The target, a bacterial BolA family transcriptional regulator: MDPSKIEKLIKQGLPGCTVDVQTDGQGHYEALVISSEFVGLRSLRRHQLVYQTLDGLVGTDIHALALKTLTPEEQKAAD

The starting antibody Fv: VH: DVQLQESGPGLVKPSQSLSLTCSVTGYSGTSEYIWSWIRQFPGNKLEWMGYIQYDGFTKFNPSLKSRFSITRDTSKNQFFLKLNSVTTEDTATYYCTRIDEELEAMDFWGQGTSVTVSS VL: DIQLTQTTSSLSASLGDRVTISCRASQDIFKELNWYQQKPDGTVKLLIYYASNLHSGVPSRFTASGSGRDYSLAISNLEQEDIATYFCQQDFITPVTFGGGTKLEIK

Backbone model:
């Protein structure tokens, strides 16, 4: 699956997020998702929100998806 | 109260499939739970294999590639692992666990079952 | 993937001692770190979740702290039942990963 399609789905389900999806070309994907909607949420809940945007694709077209989920404030602190 | 018990063969030949069952007893309220498989290699290294959510959503460790699946039978309070094309590197103790969504931690573990892949 | 390093693989201590076990993450994990105890018979129990919260039923002599990349578990007034291997685990970035473990022995 094209990484840009994954990015589009995530953006549609989490409006206003920043998303970057990379692939090794073998169905393995890494996604960085930055959203203010993650404020106050722990990692498992954040991951669930991202997975909901991709409903039906993880486990079929997307064999593996590693997630890094940050708030805008967390992204700035990481830099 | 909650107890998890792994069962299945302790010996599997290379290139075959490993199948294990986790049986869950002792019910807790209406909380949603996530069920996972962890394995421990000789030398104590722990590896997360994957999980299955209440709604059937699954997430797998990329290290297992497409060899691994988790399924469940909610009518029997069981969930299952299947690992295809095993090698001696799959020799490990296999644990099933429960993940509590509020703790975001594995709050109950099974006793573990030893699986040897004999060449 | 996030690597968790427990630099001490084995500790020896006496009954009544206080020991500290360290876990260092390869990047900031924002306190998304748990601690588990594995007894010699293989049974595993959750001790600490979210870096510092004591799980129900765990003795108060277990404490934990940390932030950023550096986390620690402390056990005060060591008892015989504390003989175990202790693992840290993160779930900030999938896949979930564990530290290599620290084996505690009572001399």
């Amino acid at each position: 699956m094209d990484p840009s399609k994954i990015e589009k789905l995530i953006k549609q389900g989490l409006p206003g997020c920043t998303v970057d999806v990379q692939t090794d070309g073998q169905g393995h994907y890494e996604a960085l998702v930055i959203s203010s909607e993650f404020v106050g949420l722990r990692s498992l809940r954040r991951h669930q929100l991202v997975y909901q945007t991709l409903d039906g694709l993880v486990g079929t077209d997307i064999h593996a998806l590693a997630l890094k989920t940050l708030t805008p404030e967390e992204q700035k602190a990481a830099d | 109260d909650v107890q998890l018990q792994e069962s299945g063969p302790g010996l599997v030949k290379p290139s075959q499939s490993l199948s294990l069952t986790c049986s869950v007893t002792g019910y807790s309220g209406t909380s949603e739970y996530i069920w996972s498989w962890i394995r421990q290699f000789p030398g104590n290294k722990l590896e997360w294999m994957g999980y299955i959510q209440y709604d059937g959503f699954t997430k797998f460790n990329p290290s297992l590639k497409s060899r691994f699946s988790i399924t469940r039978d909610t009518s029997k309070n069981q969930f299952f692992l299947k690992l295809n094309s095993v090698t001696t590197e799959d020799t490990a103790t296999y644990y099933c666990t429960r993940i509590d969504e509020e703790l975001e931690a594995m709050d109950f573990w099974g006793q573990g079952t030893s699986v040897t892949v004999s060449s | 993937d996030i690597q968790l390093t427990q630099t001490t693989s084995s500790l020896s201590a006496s009954l009544g001692d206080r020991v500290t076990i360290s876990c260092r993450a390869s990047q900031d994990i924002f306190k998304e770190l748990n601690w588990y105890q594995q007894k010699p018979d293989g049974t595993v129990k959750l001790l600490i979740y979210y870096a510092s919260n004591l799980h129900s039923g765990v003795p108060s002599r277990f404490t934990a702290s940390g932030s950023g990349r550096d986390y620690s578990l402390a056990i005060s007034n060591l008892e015989q039942e504390d003989i175990a291997t202790y693992f840290c685990q993160q779930d900030f970035i999938t896949p979930v990963t564990f530290g290599g473990g620290t084996k505690l022995e009572i001399k």

The site spanned a helical patch (Ser43 to Tyr51), the loop residue Arg42 and a neighboring strand (Ala64 to Leu70). Binder residues below carry VH or VL and are numbered sequentially along each chain; all others belong to the target. The structures and binding effects, however believable, were computed and never measured.

The first mutant carried VL p.His55Gln, at a CDR-L2 position with no steady target contact. It was probably a neutral change. The glutamine made no lasting contact either, and the starting design remained the running best.

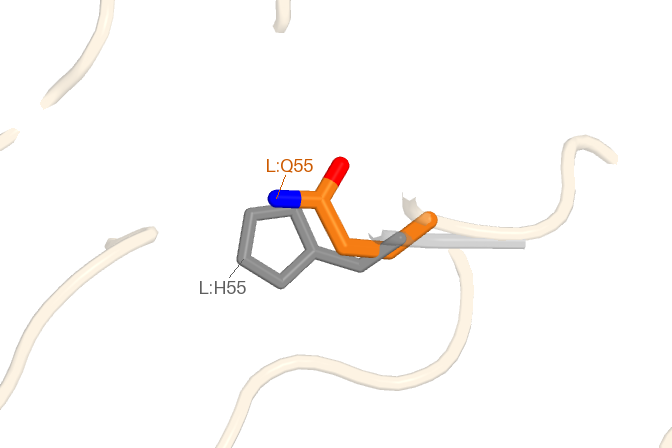
VL p.His55Gln, with no target residue near enough to draw; close-ups show the old side chain in gray, the new in orange and target residues in blue. Throughout, dashed lines are the polar contacts of just the one model drawn; the description keeps to bonds found in a majority of the models.

VL Glu32, in CDR-L1, lay against Arg42 and Ser43, forming a salt bridge with the arginine and hydrogen bonds to the serine's backbone and side chain. Grafting p.Glu32Gln onto the running best loosened its predicted grip. No reliable binding pose emerged. Glutamine keeps the shape but drops the charge, which suggested that the carboxylate mattered.

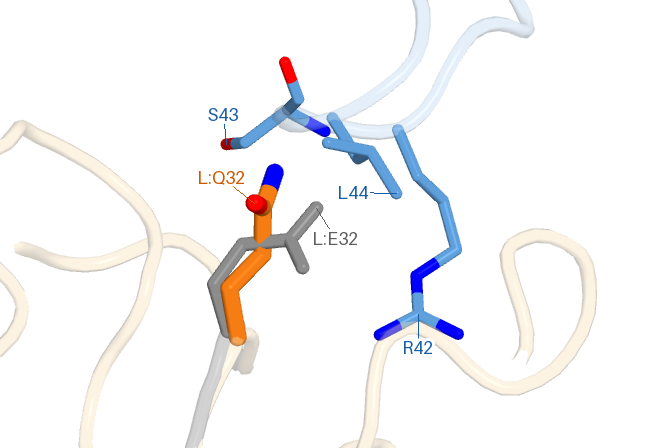
VL p.Glu32Gln overlaid on the earlier design's pose, beside Arg42, Ser43 and Leu44.

VL p.Ile93Phe replaced a CDR-L3 side chain that rested on Leu67 and Lys68. It likely left complex formation unaffected. The ring touched only Lys68, VL Phe92 lost its contact with that lysine, and the VL Asp91 backbone gained a hydrogen bond to Ser43, perhaps an even trade. The mutation was not kept.

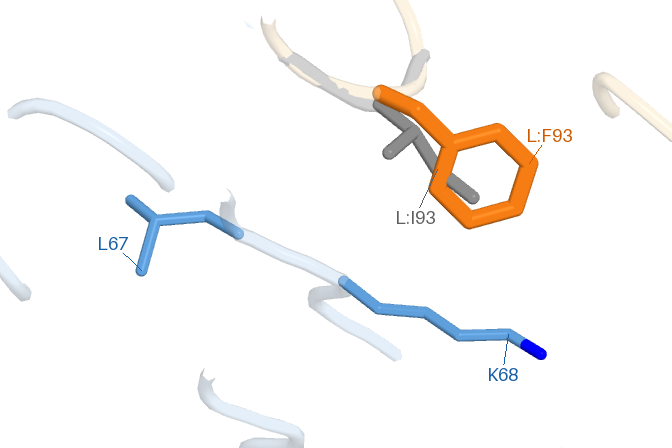
VL p.Ile93Phe with Leu67 and Lys68.

At the same position against Leu67 and Lys68, VL p.Ile93Leu was predicted to weaken binding. The mutant could not be placed on the target with confidence, leaving no contacts to explain why leucine fared worse than both its isomer and the larger phenylalanine.

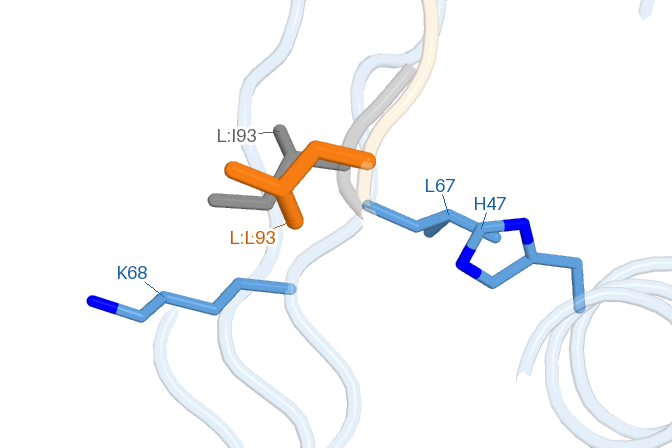
VL p.Ile93Leu with His47, Leu67 and Lys68.

VL Thr94, also in CDR-L3, hydrogen-bonded to the backbone of Leu65 and Leu67. With p.Thr94Ser, binding would probably have been about the same. Serine sat against Leu67 and paired with it backbone to backbone, while VH Ser66 reached His63. Several VL contacts slipped, including VL Phe30 with Leu70, so gains and losses may have cancelled. Threonine stayed.

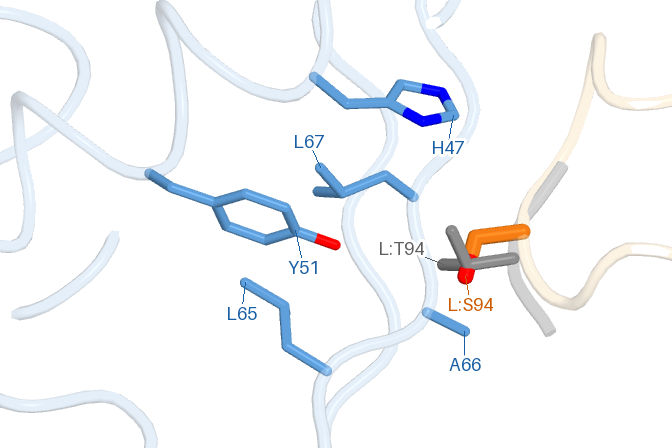
VL p.Thr94Ser with His47, Tyr51, Leu65, Ala66 and Leu67.

VL p.Ile93Ala shortened the side chain lying on Leu67 and Lys68. Here's what it did: it raised predicted affinity, giving a new running best. Alanine still touched Lys68, and VL Thr94 gained a backbone-to-backbone hydrogen bond with Leu67. A methyl group may have let the loop settle against the strand, though size alone could not account for phenylalanine being tolerated when leucine was not.

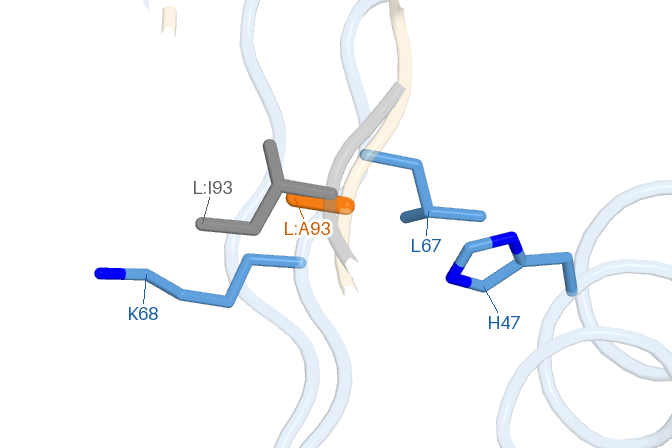
VL p.Ile93Ala with His47, Leu67 and Lys68.

VL p.Asp91Gly removed a CDR-L3 side chain that only grazed Ser43 and His47. The result was probably a better binder, and it was carried forward. Glycine was just as peripheral, but VL Thr94 now leaned on His47. Extra backbone freedom, or shedding a charge with no salt bridge to the target, could have helped the loop fit.

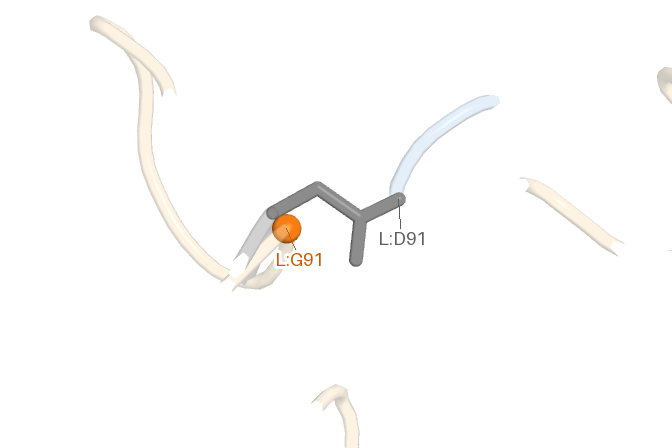
VL p.Asp91Gly, with no target residue close enough to show.

VH Lys59, in CDR-H2, touched only Tyr51 by this stage. Grafting p.Lys59Met onto the running best improved its modelled grip, and the mutation was kept. Methionine nestled among Tyr51, Val58, Ala64 and Leu65, and VL Pro95 picked up Ala66. A flexible, uncharged chain presumably suited this greasy patch better than an ammonium group, which is costly to bury.

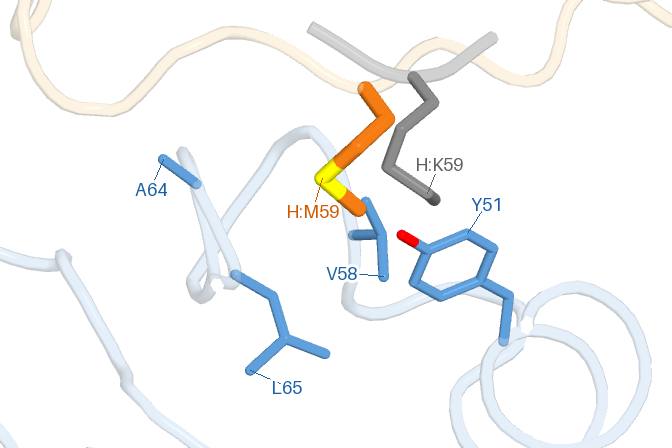
VH p.Lys59Met with Tyr51, Val58, Ala64 and Leu65.

VH p.Tyr54Phe took the hydroxyl off a CDR-H2 residue that had no persistent contact with the target. It likely made no difference to complex formation and was set aside. Phenylalanine stayed clear of the target too, although VL Pro95 lost Ala66.

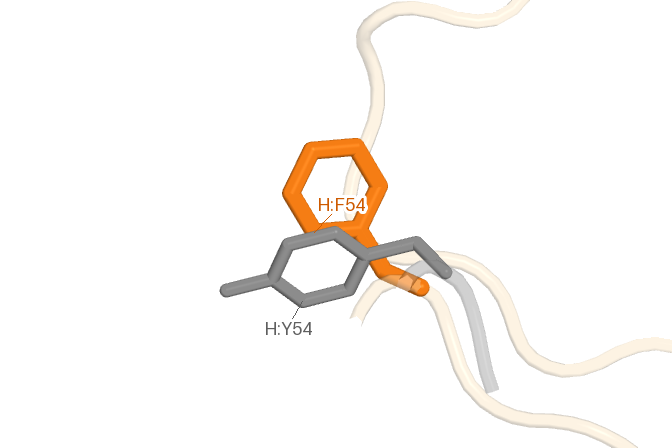
VH p.Tyr54Phe, with no target residue within drawing range.

In CDR-H1, VH Trp35 also lacked a steady partner on the target, and p.Trp35Val was predicted to leave binding much as it was. Valine found no partner either, and the hydrogen bond from VH Glu101 to Gln48 disappeared at no evident cost. Tryptophan was retained.

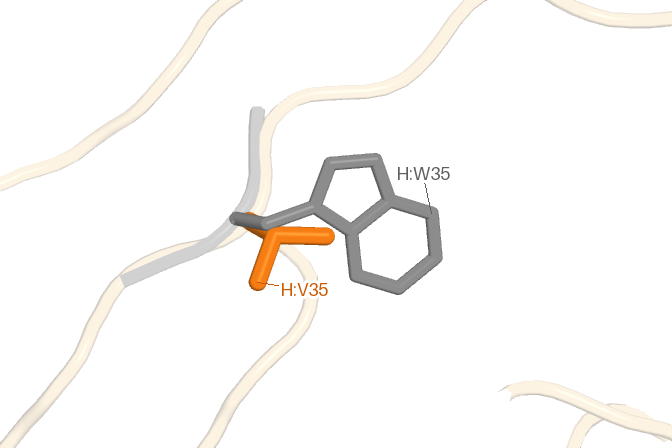
VH p.Trp35Val, without any target residue near enough to appear.

VL Pro95, in CDR-L3, rested on Ala66. With p.Pro95Val, binding would probably have been improved, so this mutant became the running best. Valine merely brushed Ala66, but VL Ile2 reached Lys68, VL Phe92 reached Thr69, and VH Glu104 regained a hydrogen bond to the Arg45 backbone. VH Pro62 lost Ala64, and VL Thr94 lost its bond to Leu65. Releasing the proline's backbone constraint may have let the interface reseat.

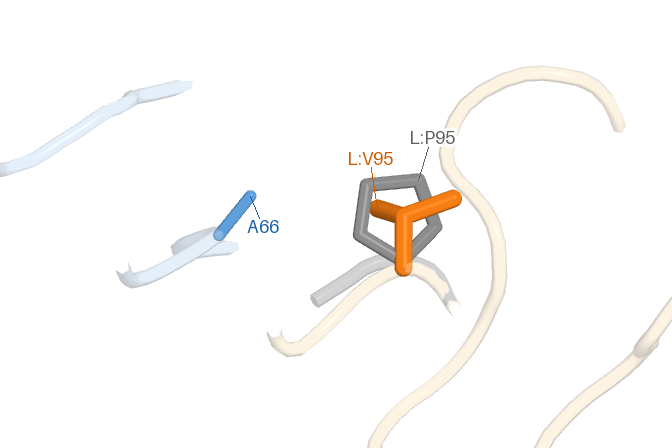
VL p.Pro95Val with Ala66.

VH p.Phe57Asn swapped out a CDR-H2 ring lying on Tyr51 and Val58. Its computed effect was to lower affinity. Asparagine held no steady contact, and although VL Thr94 gained packing with His47 and Leu67, VH contacts with His63, Gln48 and Arg45 were lost. A small polar group apparently could not cover this hydrophobic surface.

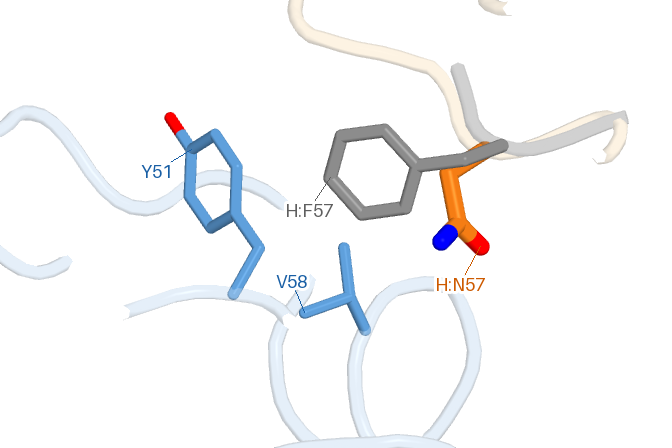
VH p.Phe57Asn with Tyr51 and Val58.

VL p.Phe92Ile altered a CDR-L3 residue whose ring lay across Lys68, Thr69 and Leu70 while its backbone hydrogen-bonded to His47. This was probably a far worse binder. No dependable pose was found. The likely reading was that a shorter, branched side chain could not span the strand as the flat ring had.

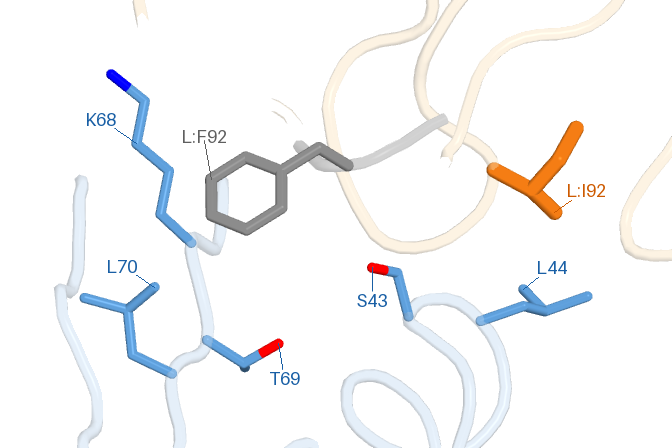
VL p.Phe92Ile superposed on the earlier design's pose, with Ser43, Leu44, Lys68, Thr69 and Leu70.

VL Glu32 still had its salt bridge to Arg42 and its hydrogen bonds to Ser43. Grafting p.Glu32Ser onto the running best loosened the predicted hold. Serine kept a hydrogen bond to Ser43 but none of the contact with Arg42. The VH Glu102 backbone bonded to that arginine instead, and VH Phe60 lost His63. Together with the glutamine result, this pointed to a need for negative charge.

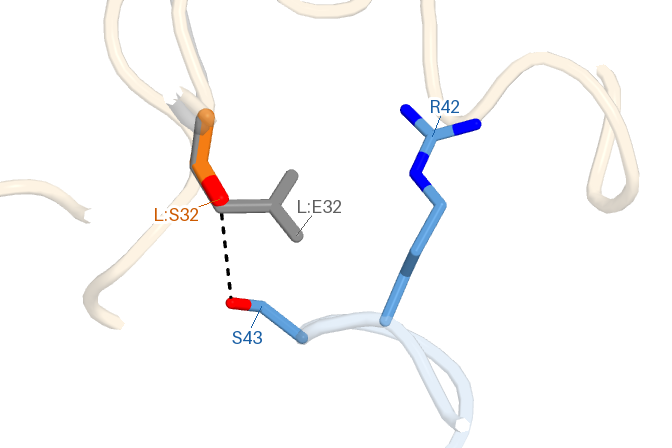
VL p.Glu32Ser with Arg42 and Ser43.

VL p.Phe30Ala trimmed a CDR-L1 ring that sat against Leu70 and Glu74. It likely disfavored complex formation strongly. Alanine made no steady contact, VL Ile2 lost Lys68, and VL Phe92 lost both Lys68 and Thr69, with only VH Lys65 on His28 gained in return. The ring seemed to anchor this whole edge of the interface.

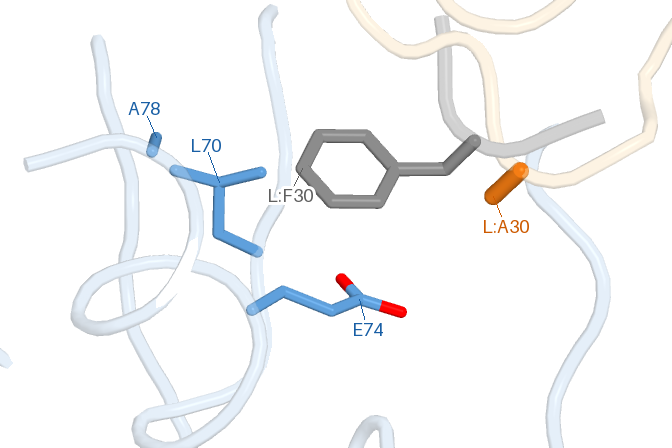
VL p.Phe30Ala with Leu70, Glu74 and Ala78.

The best design overall combined VH p.Lys59Met with VL p.Asp91Gly, p.Ile93Ala and p.Pro95Val. It had a confidently modelled interface and was predicted to bind far better than the start.

Its sequence: VH: DVQLQESGPGLVKPSQSLSLTCSVTGYSGTSEYIWSWIRQFPGNKLEWMGYIQYDGFTMFNPSLKSRFSITRDTSKNQFFLKLNSVTTEDTATYYCTRIDEELEAMDFWGQGTSVTVSS VL: DIQLTQTTSSLSASLGDRVTISCRASQDIFKELNWYQQKPDGTVKLLIYYASNLHSGVPSRFTASGSGRDYSLAISNLEQEDIATYFCQQGFATVVTFGGGTKLEIK

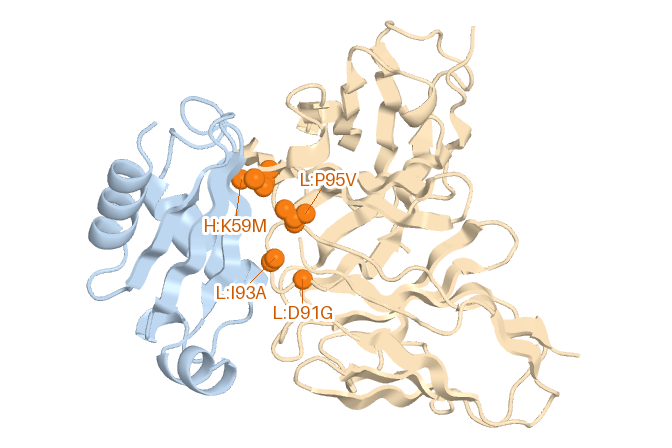
The final complex, with the target in pale blue, the binder in pale orange and side chains that differ from the start as orange spheres.

For this target, the predictions favored aromatic rings at VL 30 and VL 92 over the Lys68 to Glu74 region, and a glutamate at VL 32 facing Arg42 and Ser43. Around Tyr51 they favored hydrophobic side chains, with phenylalanine at VH 57 and methionine at VH 59. In CDR-L3 they preferred glycine at VL 91, alanine at VL 93 and valine over proline at VL 95, with threonine or serine at VL 94 bonding to the Leu67 backbone. VH Glu104 also held the Ser43 to Arg45 backbone, but was never varied. The changes to avoid were losing any of those rings, neutralizing VL Glu32 and placing leucine at VL 93, while mutations at VL 55, VH 35 and VH 54, none in steady contact, offered no predicted gain.